Q: The target is a PepSY domain-containing protein from Cohaesibacter: MKLRTNIYALCALVFLMDFFAYQTNSALAADCLSSQETRQAIEAGKAKHLSAIKAAAGKVVRGDVINVKLCQGEAGLVYQLVTLSRQGAVSRLSLDARSGKLLSKGGR

The starting binder is an antibody Fv: VH: QVQLVQSGAEVKKPGASVKVSCKASGYNLDSETMHWVRQAPGQGLEWMGYILSGFDNRKYNEKFKGKATMTSDTSASTAYMELSSLRSDDTAVYYCARNRWKSGLQLMYWGQGTTVTVSS VL: DIVMTQSPSTLSASVGDRVTITCKASQSISNLLAWYQQKPGKAPKLLISDASTLQSGVPSRFSGSGSGTEFTLTISSLQPDDFATYFCQQYRSLPLTFGQGTKLEIK

Structure prediction before any mutation:
């Protein structure tokens, strides 16, 4: 009886950890705007123009932007960028869409 | 579902030019690079360049500078590649392809290809 | 330019065989290598990214391994649908470059 109870508690902990990981993955797949919705957000003043975001990214890393999306973040719209350096380094940036402030920077 | 639909086959004479189109349906052109890749008959794949239209970013393989011109019309979700001063060795299938969001430059989505035949 | 060299150029095999295709890079590309399958008259299809990550919908009999300069694609039990040409591609640096291809033929 006690051993069976402990087995169920262990299975519940593993299930909770899997559930937490699932929720984390769902949060990382936050809603991103279409190209049309992005243009509308820029026109409405909710996000900086792409040229301004390119300039802001250039202050953080040297390289060409190869991917860009405007996504809904926790505190408002966020630009997510992928850059490629001449040496092949990939950087992933998140910038606040209104201010251009760096929110996060990562690599491969 | 991302789908890339290219313009139809072309037959051209040497010295002419051709413009191949690639329309992205169900997805937008602005977020990932659009690449162009050619494959001569019975040959391997050769990367020509990419464009990221939202940033007006273009990179050409040095082999195709002066031969190929990549442009886009983001309102039509369409990328273009123009080949000038065509020669018989420009005969190939030309593909458009896109990388995947948050990935490097591996090519996830491919158009069906456009056959360009250059003959006298 | 990073030169990608595949071997063999042609591989004859029977259904059920285990086959291995190799790809060598002229300089280190870390794990930034993709494998594609191409059937006659069709566009290439991405099978594997980052040397070993299987794309969604690709059968588990396909696997990739390697890093640096040497890479392999393995098909553990060849099926009729697998007879095609296979290309590796590096995306470490521009220009992007492909291997010459390996044609997998029925014996």
């Amino acid at each position: 009886m006690k051993l069976r109870t402990n087995i169920y508690a262990l299975c519940a902990l593993v299930f909770l950890m899997d559930f937490f990981a699932y929720q984390t993955n769902s949060a990382l797949a936050a809603d991103c705007l279409s190209s049309q919705e992005t243009r509308q957000a820029i026109e409405a003043g909710k996000a900086k123009h792409l040229s301004a975001i390119k300039a802001a990214a250039g202050k953080v890393v040297r390289g060409d932007v190869i991917n860009v999306k405007l996504c809904q973040g926790e505190a408002g719209l966020v630009y997510q960028l992928v850059t490629l350096s001449r040496q092949g380094a990939v950087s992933r940036l998140s910038l606040d869409a209104r201010s251009g402030k760096l929110l996060s920077k990562g690599g491969r | 579902q991302v789908q890339l639909v290219q313009s139809g086959a072309e037959v051209k004479k040497p010295g002419a030019s051709v413009k191949v189109s690639c329309k992205a349906s169900g997805y937008n052109l602005d977020s990932e690079t659009m690449h162009w890749v050619r494959q001569a008959p019975g040959q391997g794949l050769e990367w020509m360049g990419y464009i990221l239209s939202g940033f007006d970013n273009r990179k050409y393989n040095e082999k195709f500078k002066g031969k190929a011109t990549m442009t886009s019309d983001t309102s039509a979700s369409t990328a273009y590649m123009e080949l000038s001063s065509l020669r018989s060795d420009d005969t190939a299938v030309y593909y458009c392809a896109r990388n995947r969001w948050k990935s490097g430059l591996q090519l996830m989505y491919w158009g069906q290809g456009t056959t360009v035949t250059v003959s006298s | 330019d990073i030169v990608m060299t595949q071997s063999p150029s042609t591989l004859s095999a029977s259904v059920g065989d285990r086959v291995t295709i190799t790809c060598k890079a002229s300089q280190s590309i870390s794990n930034l290598l993709a494998w594609y399958q191409q059937k006659p008259g069709k566009a290439p299809k991405l099978l594997i990214s980052d040397a070993s990550t299987l794309q969604s919908g690709v059968p588990s009999r396909f696997s990739g391994s390697g890093s640096g300069t040497e890479f392999t694609l393995t098909i553990s039990s060849l099926q009729p649908d697998d007879f095609a040409t296979y290309f590796c591609q590096q995306y470490r640096s521009l220009p992007l470059t492909f291997g010459q291809g390996t044609k997998l033929e029925i014996k």

Where do they meet?

A: The heavy loops lie along a target strand, D64 to K69, and reach helix residues L50 and K54, while the light chain meets target Q87 and R108. All structures and outcomes here are computed predictions, with no binding measurements behind them. Numbering is sequential along each chain, and residues not marked heavy or light are the target's.

Q: What happens with heavy F55K and heavy S103I?

A: Predicted affinity decreases. Heavy F55 rests against L50, K54, V65 and V68, while heavy S103 only grazes the target. Lysine plausibly suits that largely hydrophobic patch poorly, but the variant has no reliable pose, and either mutation could be responsible.

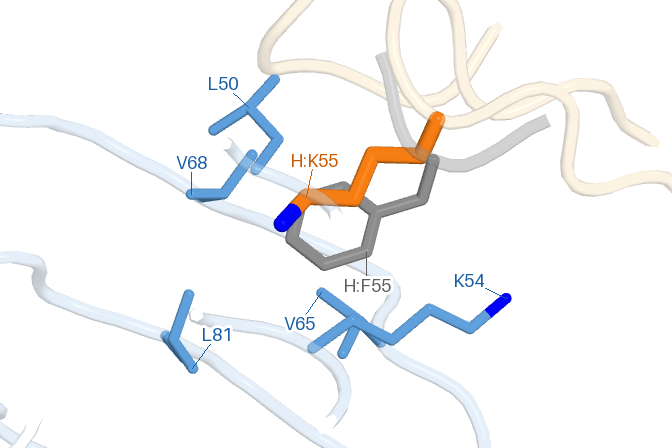
Heavy F55K overlaid on the earlier pose, with the old side chain gray, the new one orange and target residues including L50, K54 and V68 blue. Each close-up shows one of several predicted models, with close polar atoms joined by dashes; a bond that most other predictions lack is treated as absent in the text.

Q: And heavy N28R with heavy E32K?

A: The pair underperforms in silico. Heavy N28 brushes S34 and S35, and heavy E32 forms a salt bridge with K69. Reversing that charge could cause repulsion, though the new contacts are uncertain.

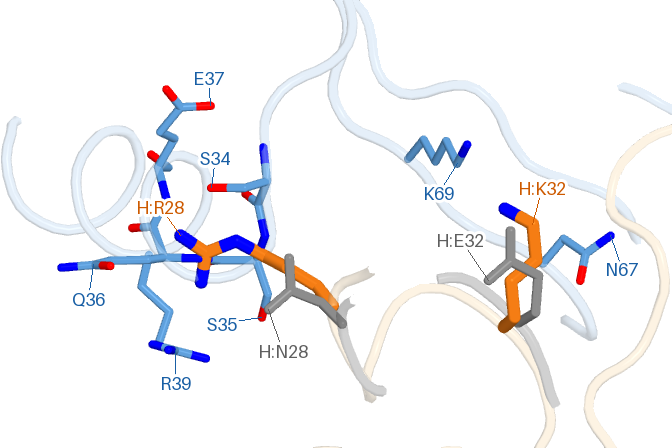
Heavy N28R and heavy E32K on the earlier pose, near target S34, S35, N67 and K69.

Q: What about heavy W101R and heavy S103R?

A: Predicted binding is weaker. Heavy W101 covers N67, V68, K69 and Q80, and heavy S103 sits near R92. The variant cannot be placed confidently, but losing a broad ring while adding positive charges near basic residues is a likely cost.

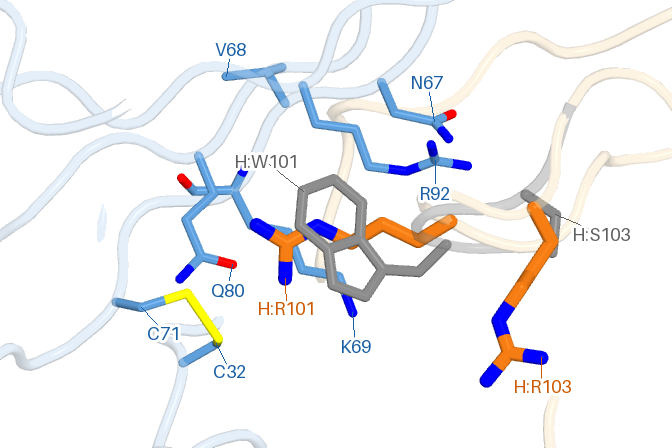
Heavy W101R and heavy S103R on the earlier pose, near target N67, K69, Q80 and R92.

Q: How do heavy Y27L and light Y91F fare?

A: They are predicted to be harmless, without benefit, so the starting design remains the current lead. Neither position contacts the target steadily, before or after. Elsewhere, heavy S31 gains a hydrogen bond to the V68 backbone and heavy F55 loses its packing against K54.

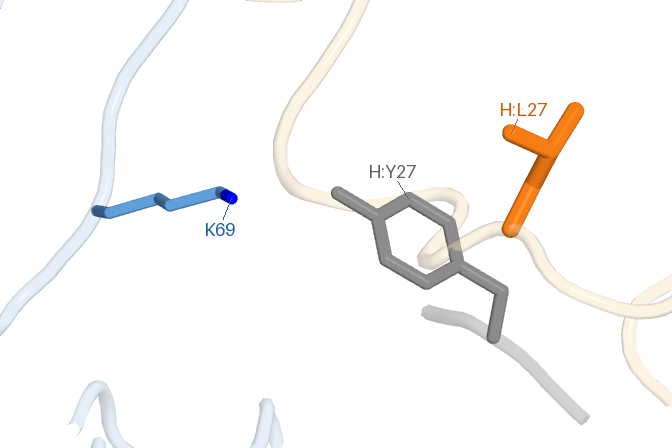
Heavy Y27L, shown with target K69.

Q: What does heavy K102E with light L32W do?

A: This step is predicted to be harmful. Heavy K102 hydrogen-bonds to Q80 and, through its backbone, to R92, while light L32 leans on R108. Without a dependable new pose, the contacts cannot say whether reversed charge or added bulk is at fault.

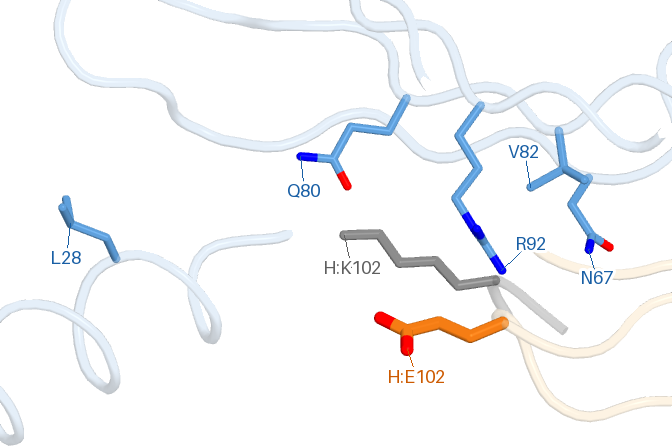
Heavy K102E near target N67, Q80, V82 and R92.

Q: And heavy D30N with heavy T33R?

A: Predicted affinity decreases. Heavy D30 hydrogen-bonds to S35, and heavy T33 both packs against I66 and pairs with its backbone. Arginine may be too long for such close quarters, although the variant's placement is unresolved.

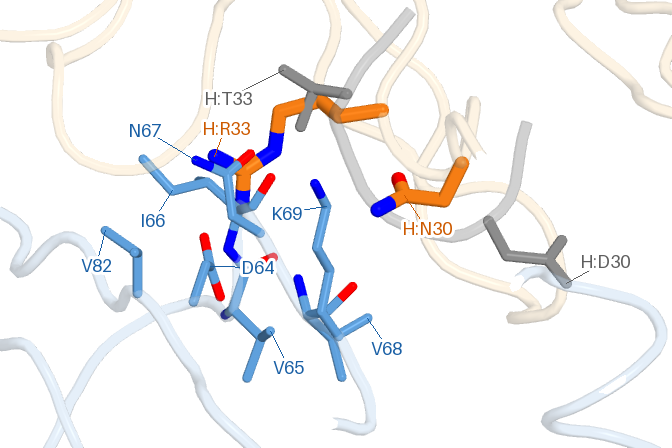
Heavy T33R and heavy D30N on the earlier pose, with target D64 through K69.

Q: What comes of heavy E32Y and heavy G54M?

A: Predicted affinity increases greatly, and this becomes the current lead. Heavy G54 hardly reaches L50, whereas methionine packs against L50 and V68, plausibly burying more hydrophobic surface. Heavy Y32 lies against K69, giving up the salt bridge and the packing on N67. Heavy N28 and heavy S31 gain hydrogen bonds to the target backbone and heavy L52 reaches V68, while heavy S31 loses contact with K69 and heavy Y50 its packing on I66. Neither mutation can be credited alone.

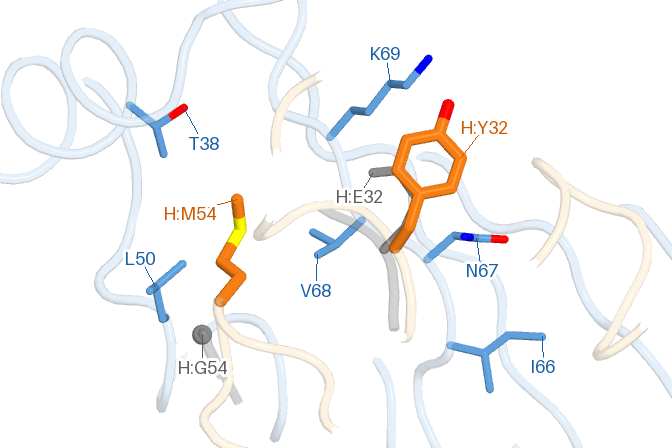
Heavy E32Y and heavy G54M near target L50, V68 and K69.

Q: From there, what about heavy F55L and heavy G104D?

A: Predicted binding is much weaker. Heavy L55 keeps L50, V65 and V68 but loses the ring's reach to I53, K54 and L81. Heavy D104 forms a salt bridge with R108, where glycine only skimmed I66 and V90. The lost packing may outweigh that bridge, or the loop may need glycine's flexibility.

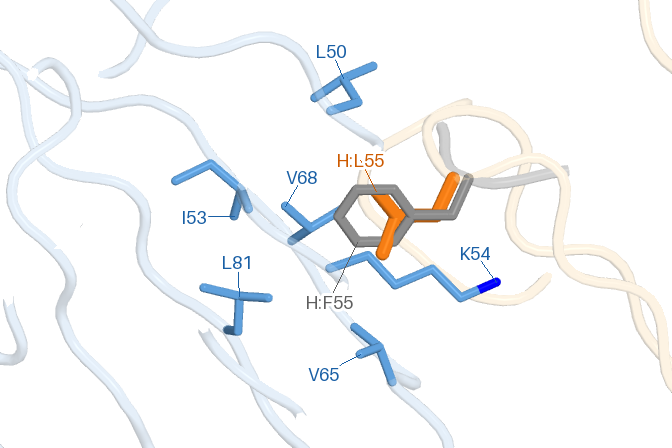
Heavy F55L among target L50, I53, K54, V65, V68 and L81.

Q: How about heavy T33I with heavy W101Y?

A: They underperform badly in silico. In the current lead, heavy T33 holds I66 and heavy W101 spans N67 to K69, Q80 and V82. Isoleucine could crowd the backbone pairing, and tyrosine offers less surface, but no trustworthy pose supports either explanation.

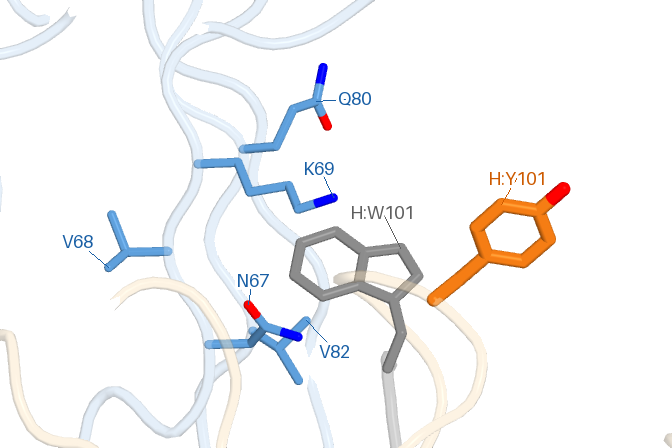
Heavy W101Y beside target N67, V68, K69, Q80 and V82.

Q: And heavy K102F with heavy Q106M?

A: The pair is predicted to be helpful, and both carry forward. Heavy F102 keeps lysine's packing against V82 and R92 and adds V90, S91, G107 and R108, with a backbone hydrogen bond shifting from R92 to R108. Heavy Y32 loses K69. Heavy position 106 has no steady contact either way, so the ring is a tempting explanation, but its effect is not isolated.

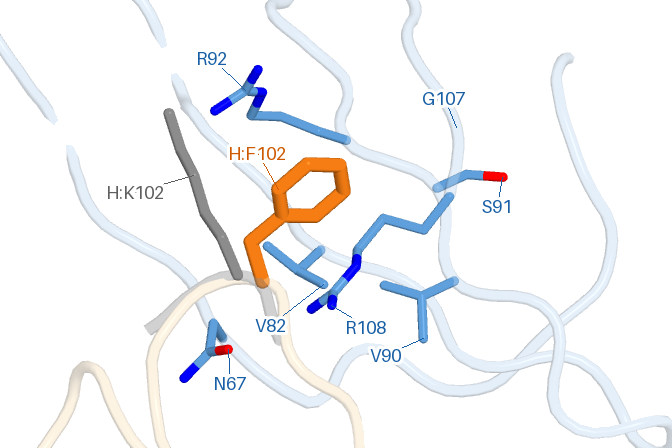
Heavy K102F near target V82, V90, R92 and R108.

Q: What follows from heavy D30Q and heavy L105F?

A: Predicted affinity decreases sharply. Heavy Q30 rests on S35 and hydrogen-bonds to T38 instead. Heavy F105 touches I66 and L84 just as leucine does, and light R92 loses its backbone pairing with G88. Extra bulk may disturb the fit, though these modest shifts hardly explain so large a drop.

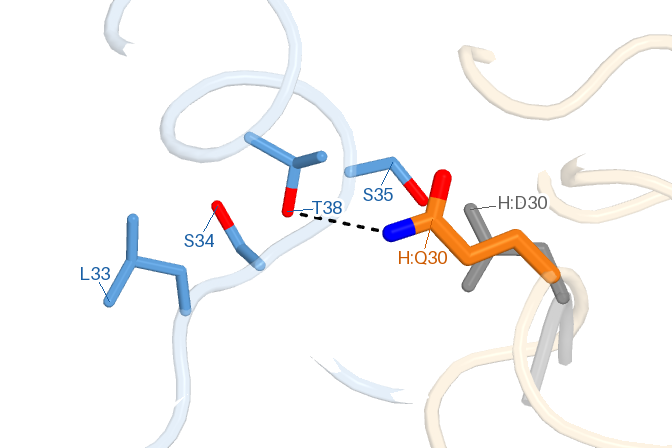
Heavy D30Q beside target L33, S34, S35 and T38.

Q: What about heavy N57T and heavy F102G?

A: This variant outperforms the current lead in silico and replaces it. Heavy position 57 only grazes the target before and after. Heavy G102 sheds all the ring's packing, while its backbone keeps the hydrogen bond to N67 and trades R108 for R92. Backbone geometry may matter more here than side-chain coverage, although heavy T57 could also contribute.

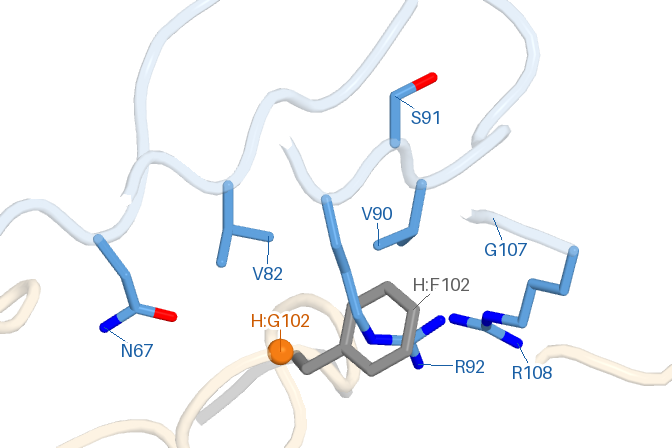
Heavy F102G near target N67, V82, R92 and R108.

Q: How do heavy W101F and heavy G102F compare?

A: Predicted binding is weaker. Heavy F101 keeps tryptophan's partners and adds a backbone hydrogen bond to N67. Heavy F102 packs against R92 but loses its own bond to N67. The smaller ring at heavy 101 may cover the same residues less fully, or its new neighbour may strain the loop.

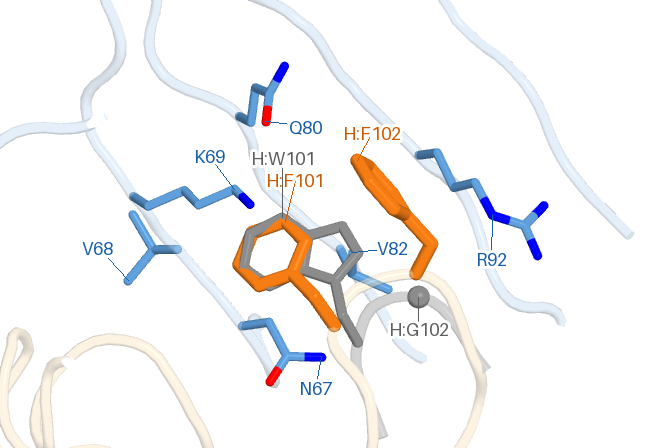
Heavy W101F and heavy G102F near target N67, K69, Q80 and R92.

Q: And heavy Y50A with heavy F55Y?

A: They are predicted to be very harmful. Heavy A50 gives up faint contacts with D64 and I66, and heavy Y55 loses I53 and L81. The added hydroxyl may fit this hydrophobic patch poorly, and removing the heavy Y50 ring could leave the loop less supported.

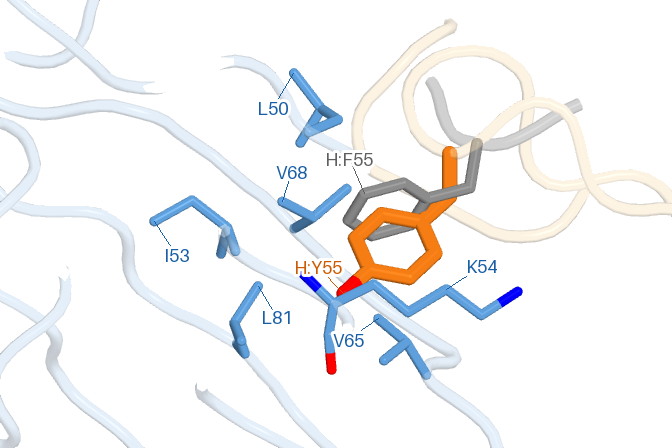
Heavy F55Y among target L50, I53, K54, V65, V68 and L81.

Q: What happens with heavy N28R and heavy G102W?

A: Predicted affinity decreases steeply. Heavy R28 retains the hydrogen bond to the L33 backbone and adds packing on L33 and S34. Heavy W102 lies against S91, R92, G107 and R108 but forfeits glycine's backbone bonds to N67 and R92. Light R92 also switches its bond from G88 to R86. The added surface may not repay the lost bonds, though heavy N28R has no separate test.

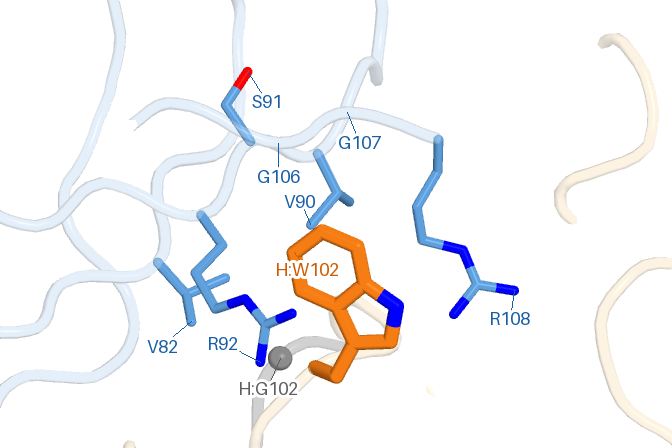
Heavy G102W near target S91, R92, G107 and R108.

Q: What about heavy Y32N and heavy S103G?

A: This step underperforms by a wide margin in silico. Heavy N32 hydrogen-bonds to N67, which tyrosine merely brushes, but heavy S31 loses its backbone bond to that residue. Heavy G103 loses serine's backbone bond to R108 and only skims V90 and R92. A looser loop or a disturbed network around N67 could be the cause.

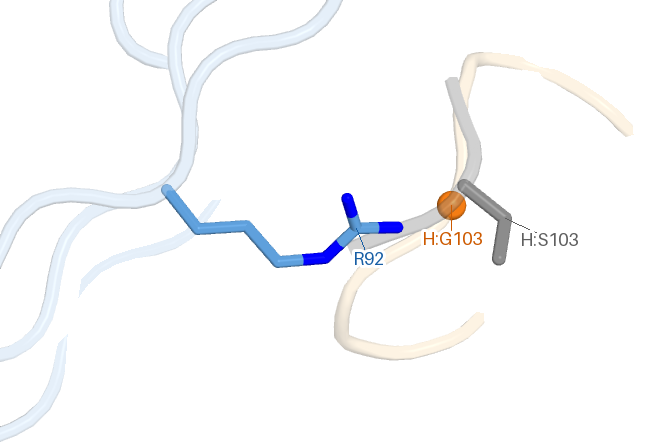
Heavy S103G, shown with target R92.

Q: Which design comes out best overall?

A: It is the one carrying heavy-chain mutations E32Y, G54M, N57T, K102G and Q106M, with a confidently modelled interface and predicted binding far stronger than at the start. Its sequence is: VH: QVQLVQSGAEVKKPGASVKVSCKASGYNLDSYTMHWVRQAPGQGLEWMGYILSMFDTRKYNEKFKGKATMTSDTSASTAYMELSSLRSDDTAVYYCARNRWGSGLMLMYWGQGTTVTVSS VL: DIVMTQSPSTLSASVGDRVTITCKASQSISNLLAWYQQKPGKAPKLLISDASTLQSGVPSRFSGSGSGTEFTLTISSLQPDDFATYFCQQYRSLPLTFGQGTKLEIK

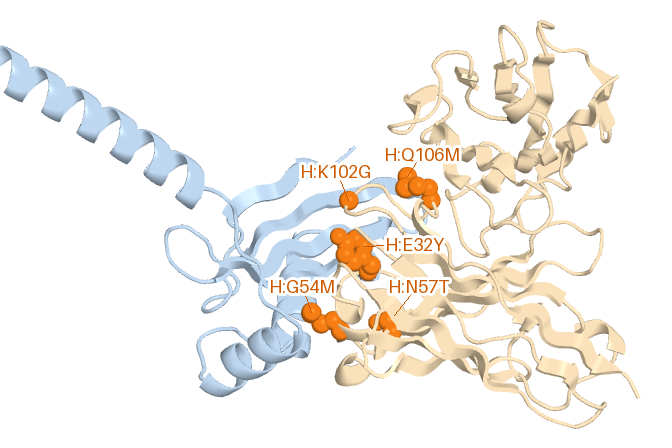
The whole final complex, with the target pale blue, the binder pale orange and side chains that differ from the start as orange spheres.

Q: So what does this target want from a binder?

A: The predictions favor hydrophobic cover from heavy L52, heavy M54 and heavy F55 over the patch around L50, V65 and V68. They also favor a broad tryptophan at heavy 101, and leucine at heavy 105 against I66 and L84.

Small residues at heavy 31 and heavy 33 pair with the target strand's backbone, while heavy G102 and heavy S103 offer backbone bonds to N67, R92 and R108. Around the edge, heavy D30 bonds to S35, and salt bridges join heavy K59 to D64 and light D50 to R108.

Because the mutations come in pairs, advice on single positions is inference. Still, the predictions argue against replacing heavy F55 or heavy W101, enlarging heavy T33, or putting positive charge near K69. They also suggest that extra contacts are a poor trade when backbone hydrogen bonds are lost.